# Mutational analysis of a nanobody designed against a Bacillaceae sporulation protein

The target was a sporulation protein from Bacillaceae, or possibly one domain of it. Its site combined helical residues, including V56, N57, G61, A64, R65, N68, Y94 and I97, with loop residues such as L59 and the terminal I99. All structures and outcomes were computed, and none was confirmed experimentally.

Target sequence: MERVSKNLTFERDGLMDRTIGYLREIISNYTDQYPEAQEIYNKIKSGHFHSEEELVNKLSGKEARLLNHILPQEIKHAKEASDTERVTQLSEVYELILI

Starting nanobody: EVQLQASGGGLVQAGGSLRLSCAASGRTSSIGLMAWFRQAPGKEREFVTAIRWSDGSTSYTDSVKGRFTISRDNAKNTVYLEMNSLKPEDTAVYYCATVPSSFGGIIVREKWYDYWGQGTQVTVSS

Here is the predicted structure of the unmutated complex.
């Protein structure tokens, strides 16, 4: 019962819900300007992701580039607001885009 | 809409040097990142290095740091890869690739690069 994949999925289900919520809020501000923002929004609305890795692995190049553009700004804003959970969850997604 | 032409590969002894070139043509005003990837026999294609067109910032995979240098010539729409202290493990087909994005960090996943050149073979003998 201590297999890494199972433990990661169980412990991350609640955190993944929060990560999706943060991404949805952020992305919704860009859907009028960027078609790929709408694509990301639809993907997270209709999909079920058990991990941040699964989410990032399903991003297209245009979608990854948009998140690469906006996540640093949003992480900075969250740090300035002392929103440590938002910083943690968004930073984990951003790090996965860069590896 | 961007065409990439890689060249400069060849056979070299271990410890030797080579310089690869990648010339871009077509819609070159949209170049954001230019990258080199390589694929050794029986392995998946892997990131080697990239340069951001706007400010010249670079990223290197750990195995080539200190030995490889990427540079650009914006007037010629060309990037170069200077490879020094070559090892047999550097043997691969080297590909150049580009993507329009110039914001954020340098991305390293091959599926996120839009345009690819034909490869050029680099063979390092022991």
């Amino acid at each position: 019962m201590e297999r890494v994949s199972k433990n990661l999925t169980f412990e991350r289900d609640g955190l993944m819900d929060r990560t999706i919520g943060y991404l949805r809020e952020i992305i919704s501000n860009y859907t009028d300007q960027y078609p790929e923002a709408q694509e990301i929004y639809n993907k997270i609305k209709s999909g079920h992701f058990h991990s941040e890795e699964e989410l990032v692995n399903k991003l297209s190049g245009k979608e990854a580039r948009l998140l690469n553009h906006i996540l640093p700004q949003e992480i900075k804003h969250a740090k300035e607001a002392s929103d440590t959970e938002r910083v943690t969850q968004l930073s984990e997604v951003y790090e996965l885009i860069l590896i | 809409e961007v065409q990439l032409q890689a060249s400069g590969g060849g056979l070299v002894q271990a410890g030797g040097s080579l310089r690869l070139s990648c010339a871009a043509s077509g819609r070159t005003s949209s170049i954001g990142l230019m990258a080199w990837f390589r694929q050794a026999p029986g392995k998946e294609r892997e990131f080697v290095t990239a340069i951001r067109w706007s400010d010249g910032s670079t990223s290197y995979t750990d195995s080539v740091k200190g030995r490889f240098t990427i540079s650009r010539d914006n007037a010629k729409n060309t990037v170069y890869l200077e490879m020094n202290s070559l090892k047999p493990e550097d043997t691969a087909v080297y590909y150049c690739a580009t993507v329009p994005s110039s914001f954020g960090g340098i991305i390293v996943r091959e599926k996120w690069y839009d345009y690819w050149g034909q490869g050029t073979q680099v063979t390092v003998s022991s």

Residues were numbered sequentially along each chain, without an antibody scheme. The nanobody initially engaged the site through its CDR3 loop. Each design introduced binder mutations into the best sequence so far, termed the parent sequence.

## 1. G105A

When introduced into the binder, G105A greatly impaired predicted binding. The G105 backbone had hydrogen-bonded to target N68 and Y94, but the variant could not be placed reliably. Glycine's flexibility may have allowed a turn that presented those bonds.

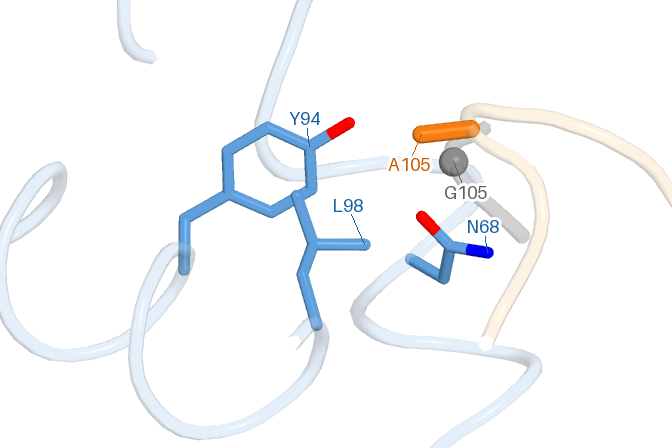
G105A near target N68, Y94 and L98, with old side chains gray, new ones orange and target residues blue. Here and below, any dashes link polar atoms that lie close in one sampled model; a bond that most other predictions lack is treated as absent in the text.

## 2. F103M and G104E

Modelling placed F103M with G104E far below the parent sequence. F103 had rested against target H69 and formed a backbone hydrogen bond to N68, while G104 grazed N68 and Y94. No dependable complex emerged, and either the lost ring or the added charge could have contributed.

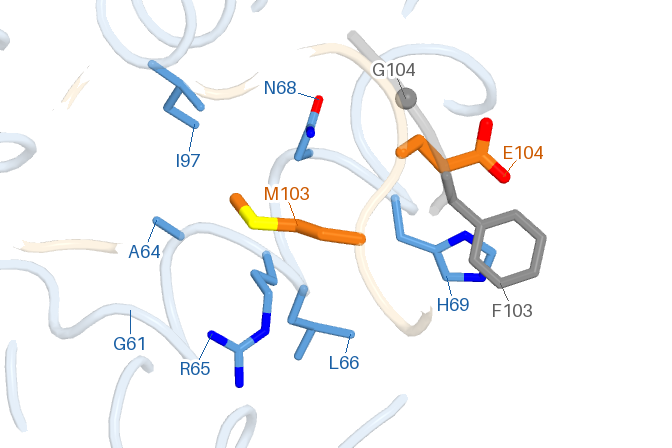
F103M and G104E, overlaid on the parent pose, near target R65, N68 and H69.

## 3. G104S and D114N

With G104S and D114N, affinity was expected to fall sharply. Asparagine removed the charge behind D114's salt bridge to target R65, and serine restricted the loop beside N68. The binding mode became uncertain, with neither effect isolated.

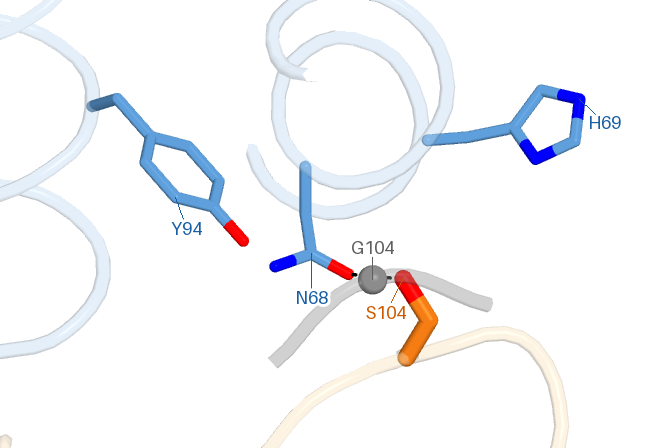
G104S near target N68, H69 and Y94.

## 4. D114I

For D114I, the prediction was much weaker binding. A hydrocarbon side chain could not pair with target R65, and no convincing pose remained, suggesting that this parent depended on the salt bridge.

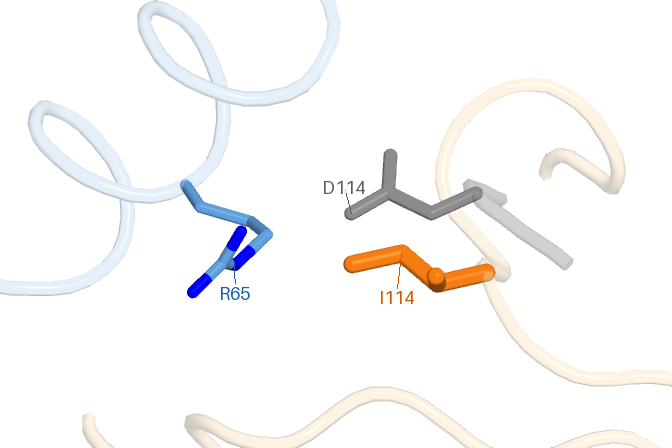
D114I beside target R65.

## 5. V99I, P100L and F103I

Taken together, V99I, P100L and F103I gave poorer predicted binding. Binder position 99 still lay against target R65, but L100 made no lasting contact and I103 only brushed N68. New hydrogen bonds from binder G104 and W112 apparently failed to offset the losses, which included W112's bond to target L59.

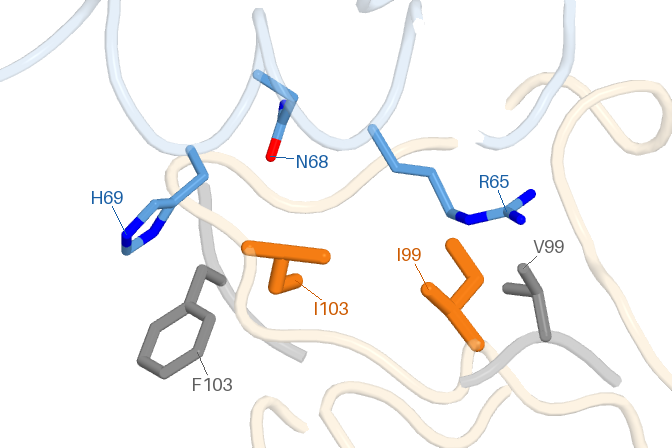
F103I and V99I near target R65, N68 and H69.

## 6. F103S, G105A and K111S

The computed affinity of the F103S, G105A and K111S variant decreased steeply, and its placement was unreliable. The original residues had hydrogen-bonded to target N68, Y94 and N57. Because G105A alone had been similarly damaging, little could be inferred about either serine.

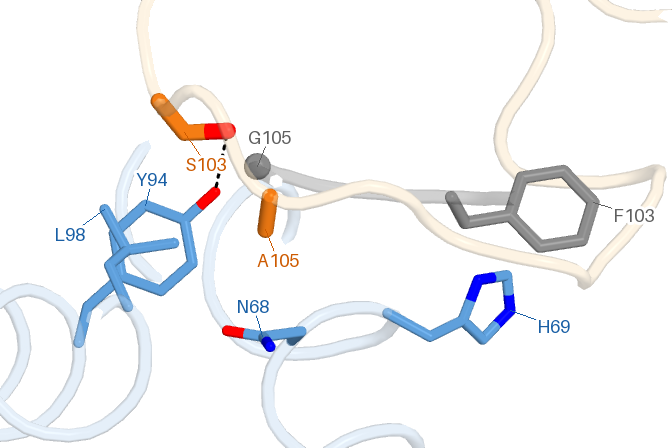
G105A and F103S near target N68, H69 and Y94.

## 7. S101N

Introducing S101N improved predicted binding. Both serine and asparagine lay against target R65, so the contacts did not explain the gain. This design became the parent sequence.

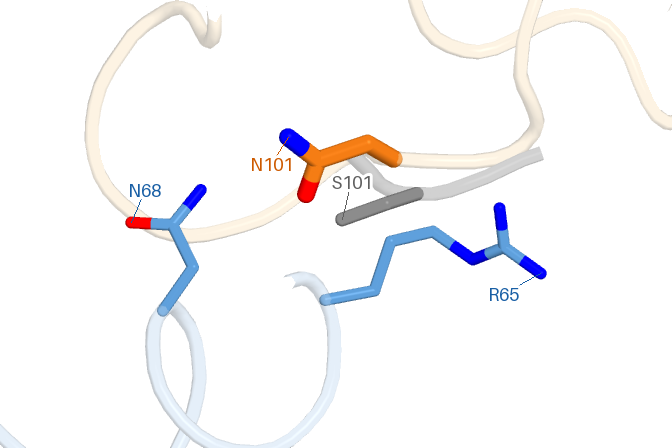
S101N beside target R65 and N68.

## 8. S59W

S59W ranked far below the parent sequence in predicted binding. The CDR2 serine had made no persistent target contact, and tryptophan left the complex poorly defined for reasons the contacts did not reveal.

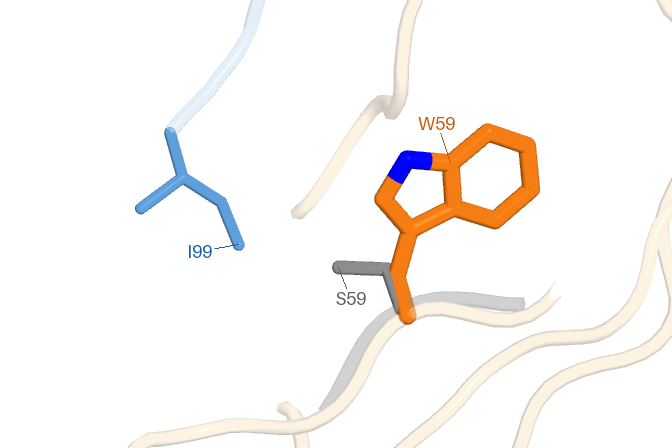
S59W, overlaid on the parent pose, near target I99.

## 9. R52Q, I107M and V108G

With R52Q, I107M and V108G, affinity was expected to increase, and all three were carried forward. Position 52 remained without stable contact. Whereas I107 had grazed target N68 and I97, the flexible methionine settled against both, plus A64 and R65. G108 exchanged valine's contact with target I99 for a main-chain hydrogen bond with I97.

Binder F47 and I106 now packed against target I99, with I106 also pairing with its backbone, although F103 left target H69. The loop seemed to fit the target's tail more closely, but no single mutation could be credited.

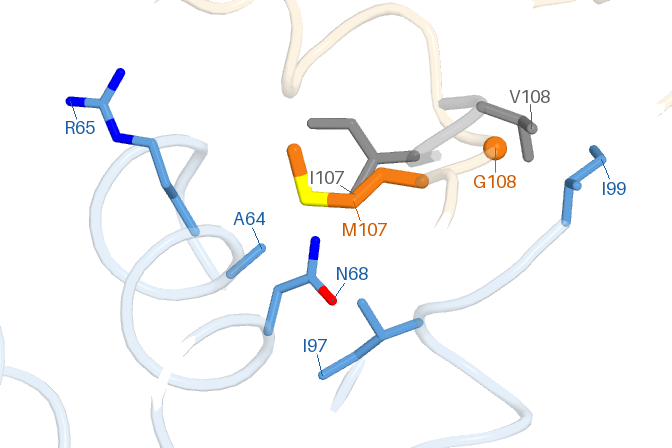
I107M and V108G near target A64, R65, N68, I97 and I99.

## 10. M107L and W112N

For M107L with W112N, the prediction was greatly weakened binding, without a credible pose. W112 had covered target V56, G61, A64 and I97 and hydrogen-bonded to the L59 backbone. A small amide probably could not cover this nonpolar patch, although branching at 107 may also have mattered.

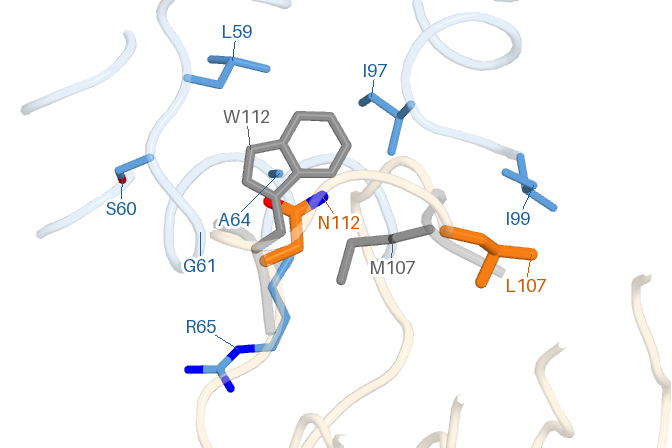
W112N and M107L, overlaid on the parent pose, near target L59, G61, A64 and I97.

## 11. M107R

M107R resulted in much poorer predicted binding. Arginine abandoned methionine's contacts and only skimmed target I99, while binder F47 lost its packing and F103 its hydrogen bond. A positive charge was probably ill suited to a partly nonpolar surface bordering target R65.

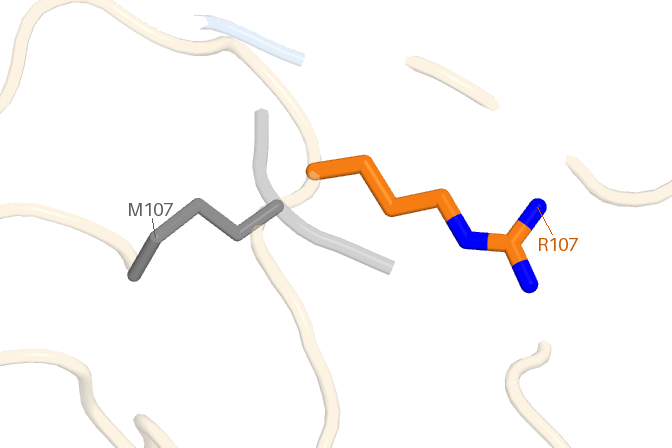
M107R, with the parent binder overlaid on the new pose and no target residue close enough to draw.

## 12. G105N and W112Y

The modelled affinity of the G105N and W112Y variant decreased. N105 still hydrogen-bonded to target N68 and Y94 and reached L98. The smaller Y112 ring retained target A64 and I97 and formed new hydrogen bonds, but lost V56, G61 and L59. Binder I106 also released target I99, suggesting that additional polar contacts did not replace the lost packing.

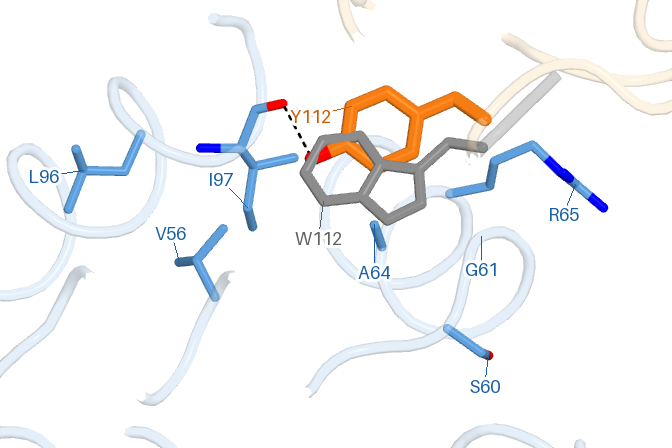
W112Y near target V56, G61, A64 and I97.

## 13. G104A

On its own, G104A severely impaired predicted binding. Alanine still grazed target N68 but no longer Y94, and neighbouring binder F103 lost its backbone bond to N68. So large an effect from one methyl group suggested that the turn required glycine.

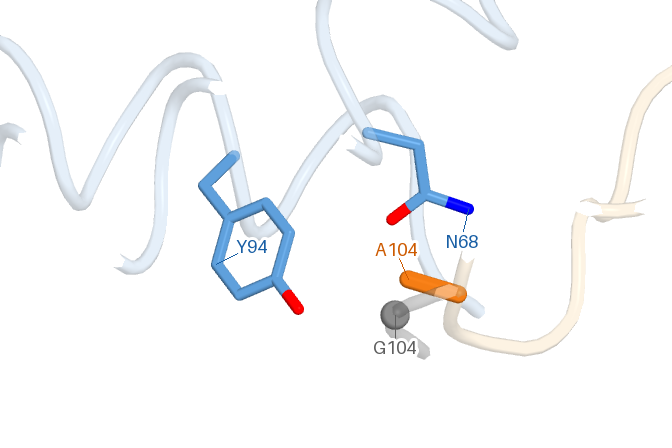
G104A near target N68 and Y94.

## 14. I106F, M107I and G108V

Modelling put I106F, M107I and G108V far below the parent sequence, with no trustworthy pose. The replaced segment had paired with the backbone of target I97 and I99 and packed against the helix. Restoring two branched residues beside a bulky ring may have disrupted that fit.

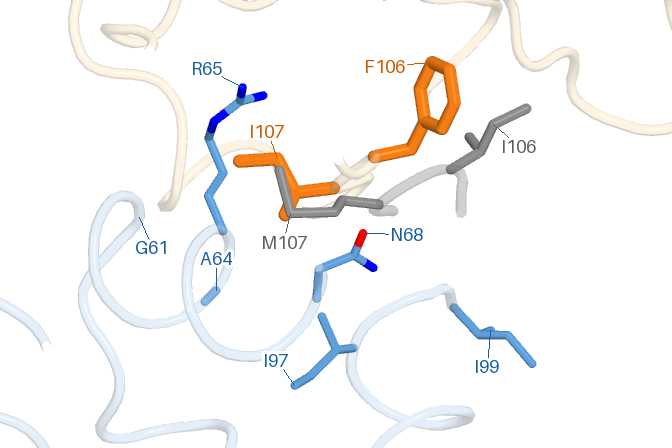
M107I and I106F near target A64, R65, N68, I97 and I99.

## 15. L33I and S59W

With L33I and S59W, affinity was expected to rise, and both were retained. In CDR1, position 33 gained a light contact with target N68, while W59 packed against target I99, which serine had only grazed. Binder S102 gained a hydrogen bond to N68 as F103 lost one, and M107 left target I97.

The contrast with design 8 implied that tryptophan's value depended on L33I, the remodelled CDR3 or another intervening change.

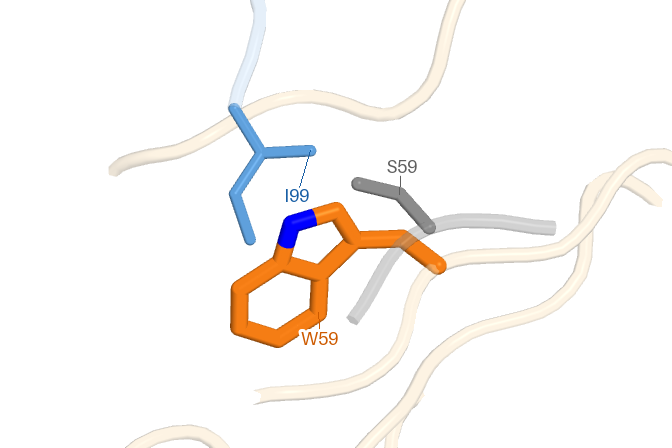
S59W beside target I99.

## 16. W59S, M107V and G108T

For W59S, M107V and G108T, the prediction was far weaker binding, with no settled orientation. The combination removed the ring against target I99, shortened the side chain facing A64, R65 and N68, and constrained the backbone beside I97. Any of these could have contributed.

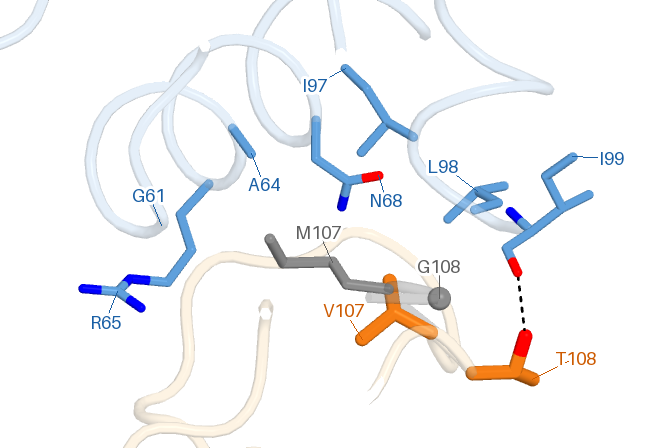
M107V and G108T near target A64, R65, N68 and I97.

## 17. V99I and G104R

Together, V99I and G104R gave much poorer predicted binding and an unresolved pose. Binder V99 had only brushed target R65. Arginine beside target N68 and Y94 was the likelier cause, given the effect of alanine there, but was not tested alone.

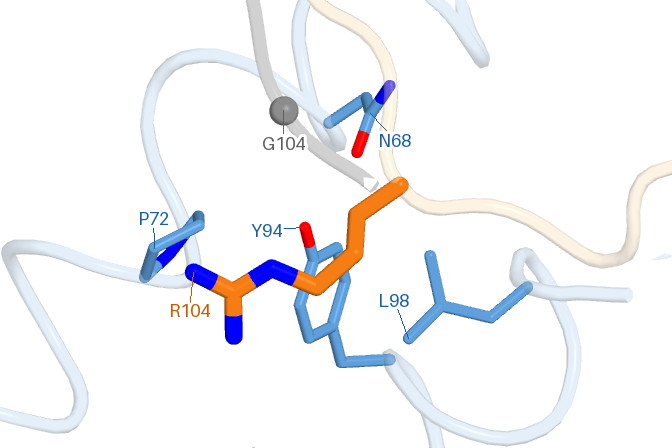
G104R, overlaid on the parent pose, near target N68, P72 and Y94.

## 18. G108D

The predicted affinity of the G108D variant dropped sharply, and no reliable complex formed. G108 had paired with the backbone of target I97. A side chain probably hindered that close approach, especially a charged one beside the hydrophobic tail.

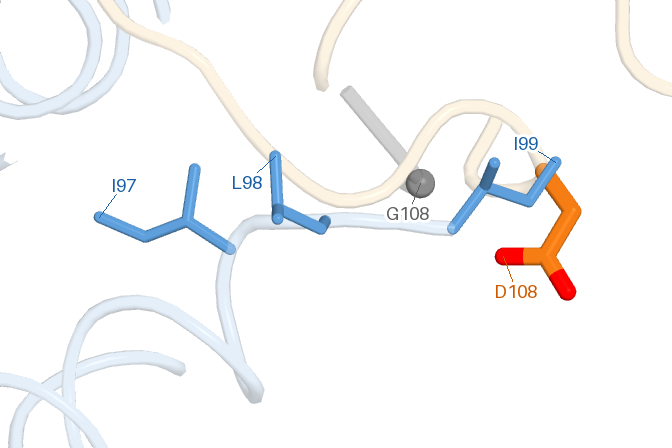
G108D, overlaid on the parent pose, near target I97, L98 and I99.

## Preferences of the target

The best sequence was design 15, carrying L33I, R52Q, S59W, S101N, I107M and V108G. Its interface was confidently modelled, and its predicted binding far exceeded that of the starting nanobody.

Final nanobody: EVQLQASGGGLVQAGGSLRLSCAASGRTSSIGIMAWFRQAPGKEREFVTAIQWSDGSTWYTDSVKGRFTISRDNAKNTVYLEMNSLKPEDTAVYYCATVPNSFGGIMGREKWYDYWGQGTQVTVSS

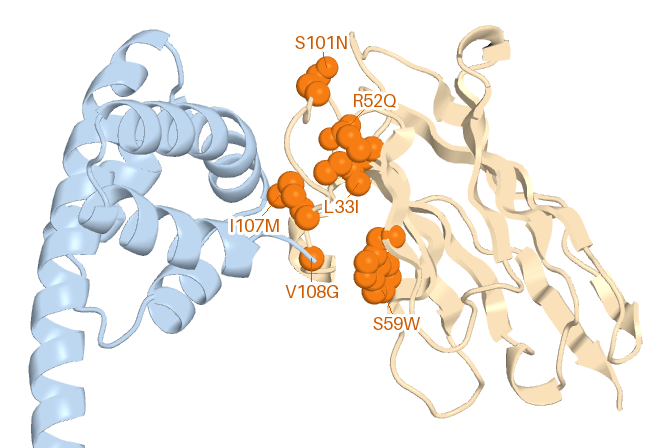
The final complex, with the target pale blue, the binder pale orange and mutated side chains as orange spheres.

The predictions favored a large aromatic at binder position 112 over target V56, G61, A64 and I97, and a flexible, uncharged methionine at 107 against A64, R65 and N68. Target I99 was best enclosed by hydrophobic binder residues F47, I106 and W59, although W59 suited only the later background.

Glycine was preferred at binder positions 104, 105 and 108, probably helping the main chain bond to target N68, Y94, I97 and I99. Polar binder residues completed the interface, with S102 bonding to target N68, and R109 and K111 to N57. The models argued against replacing those glycines, charging position 107 or shrinking W112. Removing the charge at binder D114 was also disfavored in the starting sequence, although its salt bridge was absent from the final interface.